Researcher: The target is a type II toxin-antitoxin system PemK/MazF family toxin from unclassified Opitutaceae: MTNTTLRQWDIVKVRINSEDKDEHHAVIISPKEYSESDKAHRLNVLYCTSKRPAIPAQEDEVLLNGADGLDRLTLVCCSFMYVIPRARISSITGRVALARQQAIRRKITAAFRL

The starting nanobody, numbered sequentially along its chain, is: QVQLVESGGGLVQAGDSLTLSCAASGRTSSTAFMGWFRQHPGKEREFVASIFLSDGTTYYADSVKGRFTISRDDVKNMVYLQMNSLKPEDTAVYYCAALPRGKNPLSAKEYAYWGQGTQVTVSS

Structure prediction before any mutation:
């Protein structure tokens, strides 16, 4: 469903490209002016995975859980950023909690040497 | 194990305002979103609004954006829908619903707990 406002820090489900059979979680990192505009057709996201042991999280990862609205431990891979068409987002499943937003910012900065 | 009771529906004139209330009871600590849905005669339930209980972020269907406001009172376990500038097209049965974690707040079929509904009729 793509007919509502999507916000920075929303946790969504998406297929990365047309060849993916499975959806996965992603965190929207596009700023408000982009993510909340009905004219923006693409969004920047961080890849998320729950398919491997979440503990210990690797250096470029942030752990999400029930405080973020999720039903299982999920890792945000802060070095794995990509652009997706807005239309490929199938659902919202939660939002990244404020303290974890700050951790993700720091890890993006470190991962990209900014 | 969440029980939901809506109230506040009724017959109003176009342009009027109305506030719906939803009292939640039972085991609410595992609920991620609360939502309002509506069902027009002969149609499936459609998304109206939802609120993420962790931080209060709200989401709206395009058809109600700017006219309707979802809000909550965590102390009283209440969720509200303030409906302003009502139109005849808003006539429907309105449902409060509760969503567990990991589910899509915009999808009616994923909500686990539903109230009985309250009728809103907007006459022209």

Modeller: All structures and binding effects here are computed rather than measured, and may be mistaken.

Researcher: What do the binder mutations F33→S, R101→L and G102→D do together? F33 in CDR1 rests on target G94. In CDR3, R101 hydrogen-bonds to target G66's backbone and lies along G69, L70 and D71, while G102 pairs backbones with G69.

Modeller: They are expected to hurt badly. No reliable binding pose emerges, and the blame cannot be divided among them.

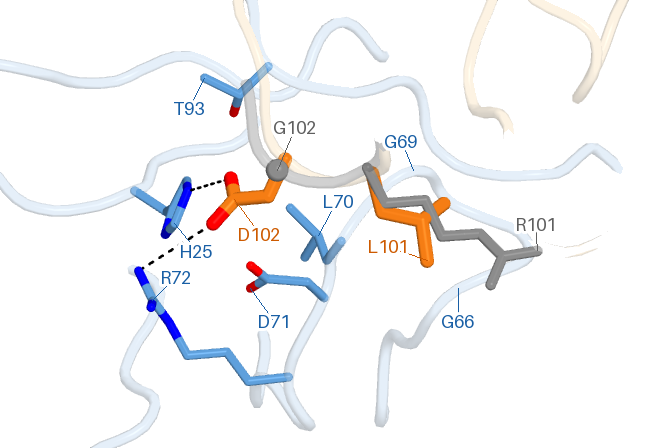
G102→D and R101→L near target G66, G69, L70 and D71, with old side chains gray, new ones orange and target residues blue. Here and below, any dashes link polar atoms that lie close in one sampled model; the text follows the consensus of the predictions, so the two can differ.

Researcher: What about F33→V and R101→E with Y59→W? In CDR2, Y59 hydrogen-bonds to target D10 and lies against D10 and I92.

Modeller: The modelled interface deteriorates sharply, leaving the binder's placement uncertain. Glutamate might be repelled by target D71, and tryptophan lacks tyrosine's hydroxyl, but neither effect is isolated.

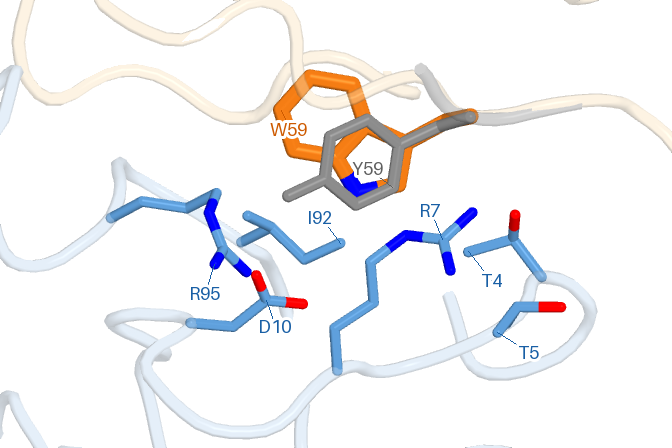
Y59→W near target D10 and I92, with the variant laid onto the earlier pose.

Researcher: And S54→R, G102→A and L106→Y? S54 in CDR2 hydrogen-bonds to target A67's backbone, and L106 in CDR3 touches target T4.

Modeller: This step is also expected to hurt greatly, with no dependable pose. Each side chain grows, so crowding is one possible cause.

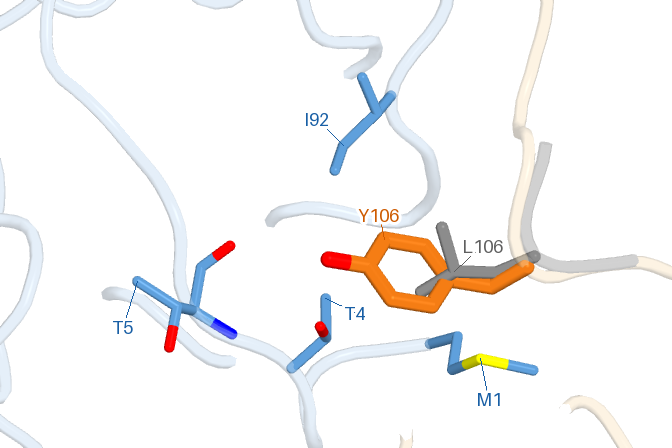
L106→Y near target T4 and I92, with the variant superimposed on the earlier pose.

Researcher: How do F52→V, S54→Y and G102→P fare? F52 in CDR2 sits against target D68, G69 and R95.

Modeller: The modelled interface deteriorates severely, and the pose is unresolved. Valine offers less surface and proline has no backbone NH to donate, though any of the mutations could be responsible.

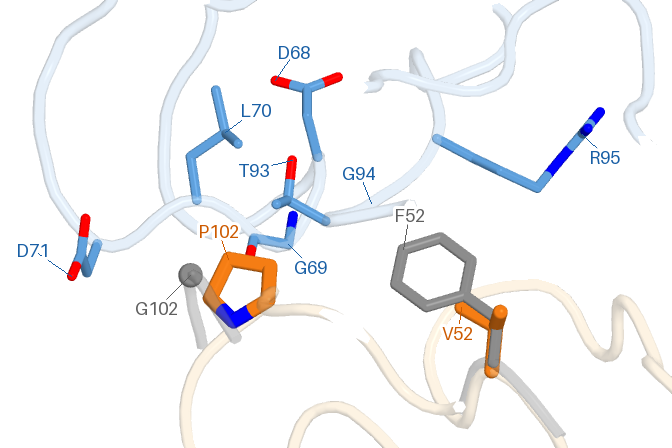
G102→P and F52→V near target D68, G69 and R95, overlaid on the earlier pose.

Researcher: What does T57→S do alone? This CDR2 threonine both hydrogen-bonds to and leans on target R95.

Modeller: The modelled interface is about as good as before, so the starting design stays. Serine keeps the bond but loses the packing, suggesting that threonine's methyl is dispensable.

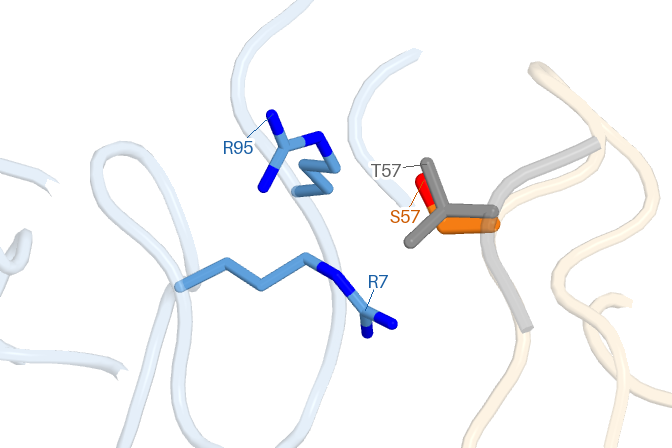
T57→S beside target R7 and R95.

Researcher: What if Y59→E replaces the tyrosine that meets target D10 and I92?

Modeller: Expect it to hurt a great deal. There is no trustworthy pose, plausibly because the ring is gone and a negative charge now faces D10.

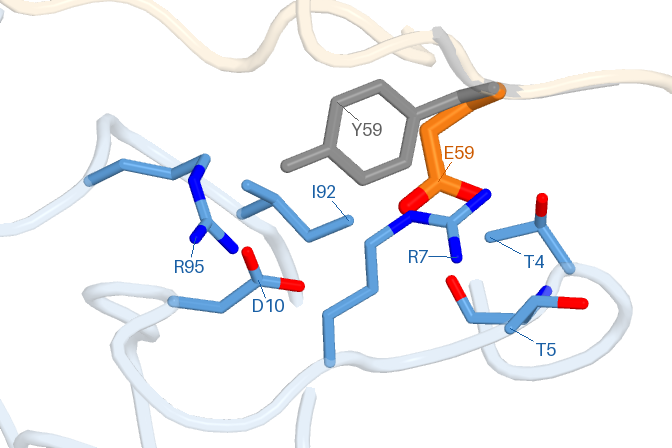
Y59→E near target D10 and I92, with the variant placed on the earlier pose.

Researcher: And T57→I, at the residue bonded to target R95?

Modeller: The modelled interface deteriorates. Isoleucine touches target R7 and R95 but cannot make the hydrogen bond. Binder F33 also leaves G94, and Y60 and R101 lose their bonds to target T4 and G66. Given serine's result, the hydroxyl seems to be what matters.

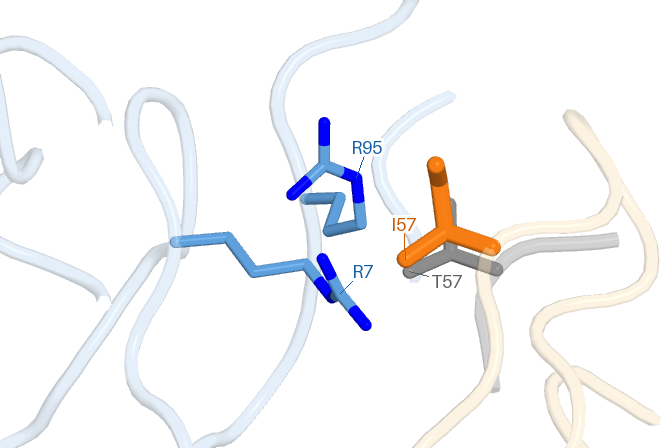
T57→I next to target R7 and R95.

Researcher: Does Y59→D, with a shorter acid facing target D10, behave differently from glutamate?

Modeller: It too is expected to hurt severely, and yields no credible pose. Lost ring packing and charge repulsion are again likely causes.

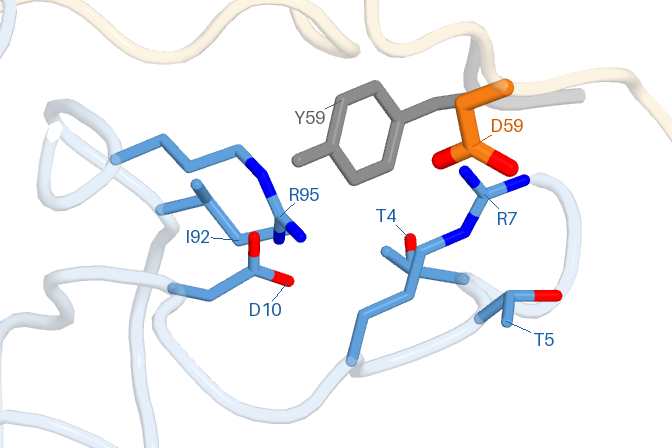
Y59→D near target R7, D10 and I92.

Researcher: What about F33→S by itself, removing the ring on target G94?

Modeller: The modelled interface improves, making this the best design so far. Serine has no steady target contact, but its neighbours rearrange: binder A32 reaches G69, F52 trades G69 for I92, and S54 switches its bond from A67's backbone to R95's. Y60 loses its bond to T4. The smaller residue may let the loops settle differently.

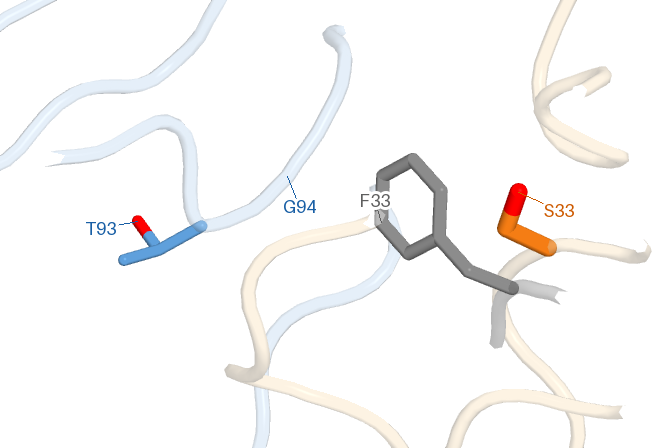
F33→S opposite target T93 and G94.

Researcher: With S33 carried forward, what does N104→K do? This CDR3 asparagine touches target S91.

Modeller: In this design it is expected to hurt heavily. No convincing pose forms, so the contacts offer no explanation.

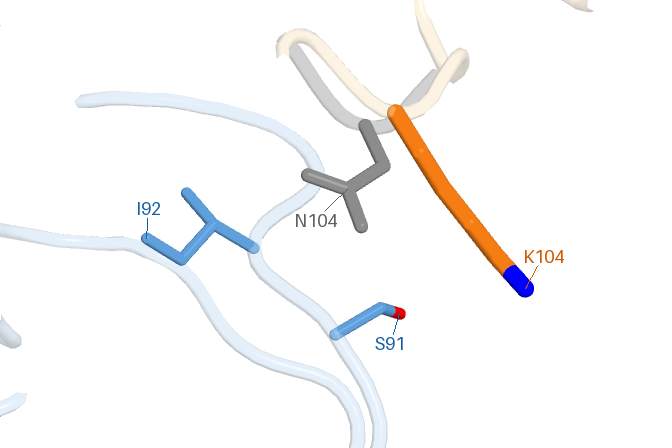
N104→K near target S91 and I92.

Researcher: And Y59→A? The tyrosine now lies against target R7 as well as D10 and I92, still bonded to D10.

Modeller: The modelled interface deteriorates drastically, with no settled pose. Alanine is uncharged, so repulsion cannot explain every loss here. Tyrosine's combination of ring and hydroxyl probably matters.

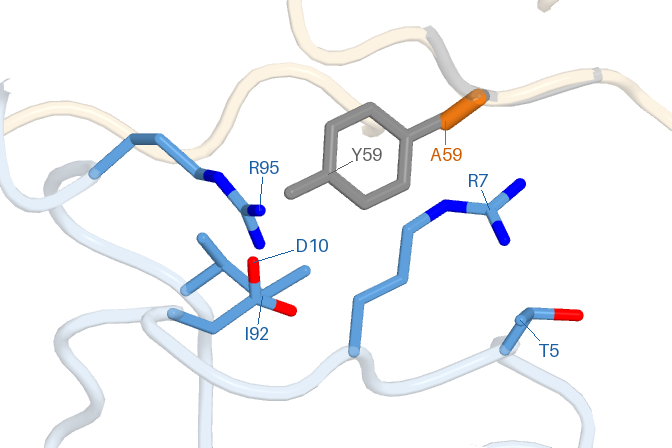
Y59→A near target R7, D10 and I92, with the variant set onto the earlier pose.

Researcher: What happens with P105→E, where the CDR3 proline rests on target I92?

Modeller: It is expected to hurt substantially. Glutamate pairs backbones with I92, and binder R101 bonds to G66's backbone, but the packing on I92 disappears, as does S54's on target A97. A charged side chain probably suits that hydrophobic neighbour poorly.

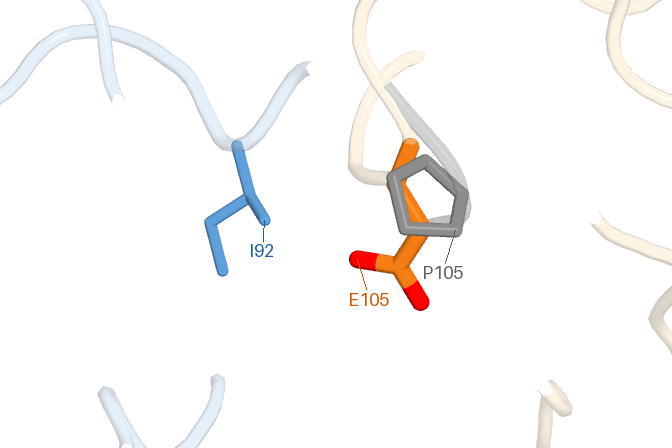
P105→E beside target I92.

Researcher: How about F52→Y, G102→N and L106→A? At present F52 touches target I92, G94 and R95, G102 bonds to G69, and L106 touches T4.

Modeller: The modelled interface deteriorates markedly, and the binder shifts. Y52 keeps only R95, A106 still touches T4, and N102 trades G69 for backbone bonds to target A67 and R95. New bonds apparently fail to compensate for the displacement, which cannot be pinned on one mutation.

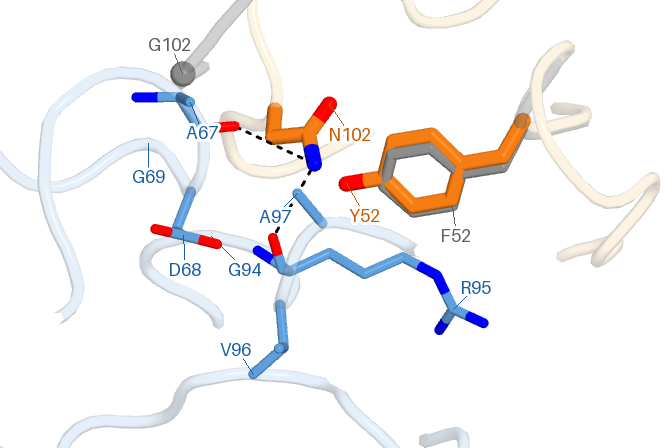
G102→N and F52→Y near target A67, G69 and R95, with the old binder laid onto the new pose.

Researcher: And P105→M, again replacing the proline against target I92?

Modeller: This is expected to help, and it becomes the best design so far. Methionine both pairs backbones with I92 and packs against it. Binder Y60, D62 and R101 gain bonds to target T4, N3 and G66, while A32 leaves G69 and S54 leaves R95 and A97. Glutamate made the same bond to I92, so the hydrophobic side chain likely makes the difference.

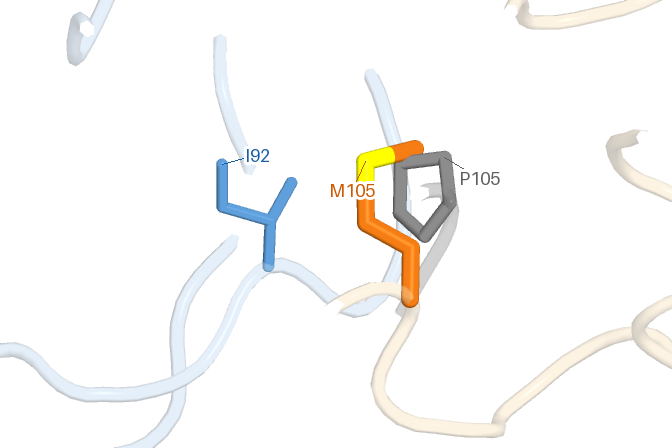
P105→M beside target I92.

Researcher: Keeping S33 and M105, what does T31→L do? This CDR1 threonine has no lasting target contact.

Modeller: The modelled interface is essentially unchanged, and the mutation is not kept. Leucine finds no steady partner either.

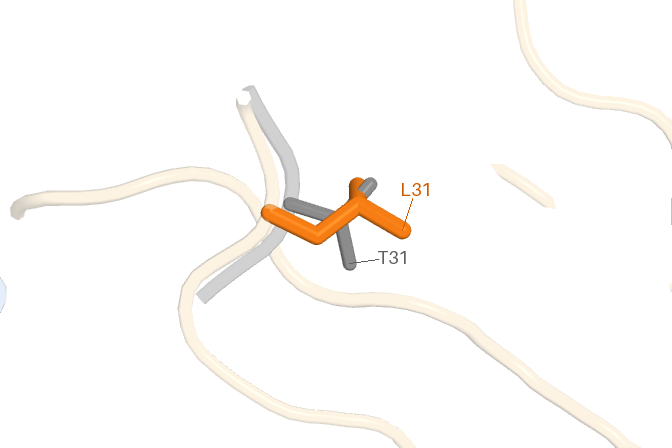
T31→L, with no target residue close enough to draw.

Researcher: What about S33→F, T58→E and N104→K together? S33 has no steady contact, and T58 in CDR2 bonds through its backbone to target R7. N104 touches target S91 and bonds to the backbones of S90 and I92.

Modeller: The modelled interface improves, and all three are kept. F33 covers target T93 and G94, and E58 retains the backbone bond to R7. K104 lies against K13 and S91 and forms a salt bridge with target E23. Binder F52 also gains D68, S54 regains A67 and R101 gains L70, while Y59 leaves R7.

The salt bridge may contribute, but no mutation earns individual credit. Lysine was predicted to hurt earlier, and removing F33 to help, so both positions may depend on their surroundings.

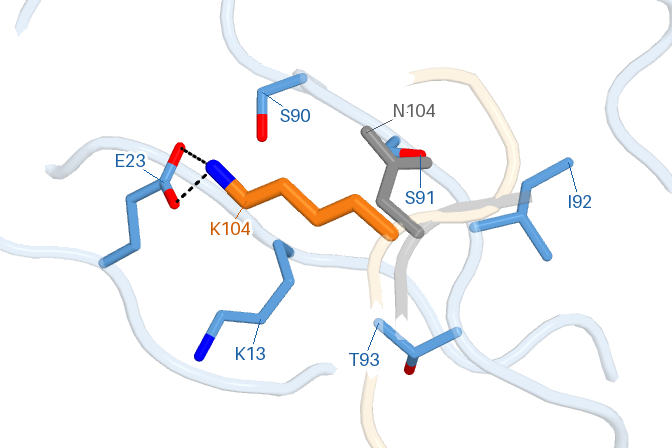
N104→K among target K13, E23 and S91.

Researcher: Which design is best overall?

Modeller: That one, with a confidently modelled interface predicted to be far better than the start. Its net mutations are T58→E, N104→K and P105→M: QVQLVESGGGLVQAGDSLTLSCAASGRTSSTAFMGWFRQHPGKEREFVASIFLSDGTEYYADSVKGRFTISRDDVKNMVYLQMNSLKPEDTAVYYCAALPRGKKMLSAKEYAYWGQGTQVTVSS

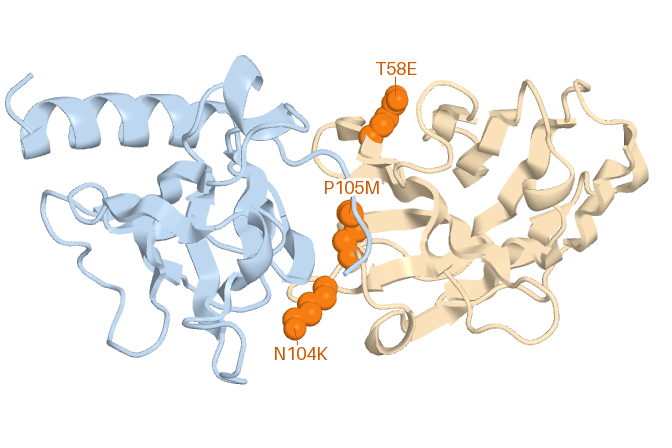
The whole final complex, with the target pale blue, the binder pale orange and side chains that differ from the start as orange spheres.

Researcher: What does this target want from a binder?

Modeller: The predictions favor tyrosine at binder 59, spanning target D10 and I92, and a small hydroxyl side chain at 57 for target R95, which also forms a salt bridge with binder D55. At 105 they favor a hydrophobic residue that can pair backbones with I92, as methionine does. Lysine at 104 can reach target E23, but is favored only alongside F33, E58 and M105.

Binder F52, S54, R101 and G102 hold the target's G66 to D71 stretch and seem best retained, although they were changed only in combinations. The predictions argue against acids or alanine at 59, isoleucine at 57 and glutamate at 105.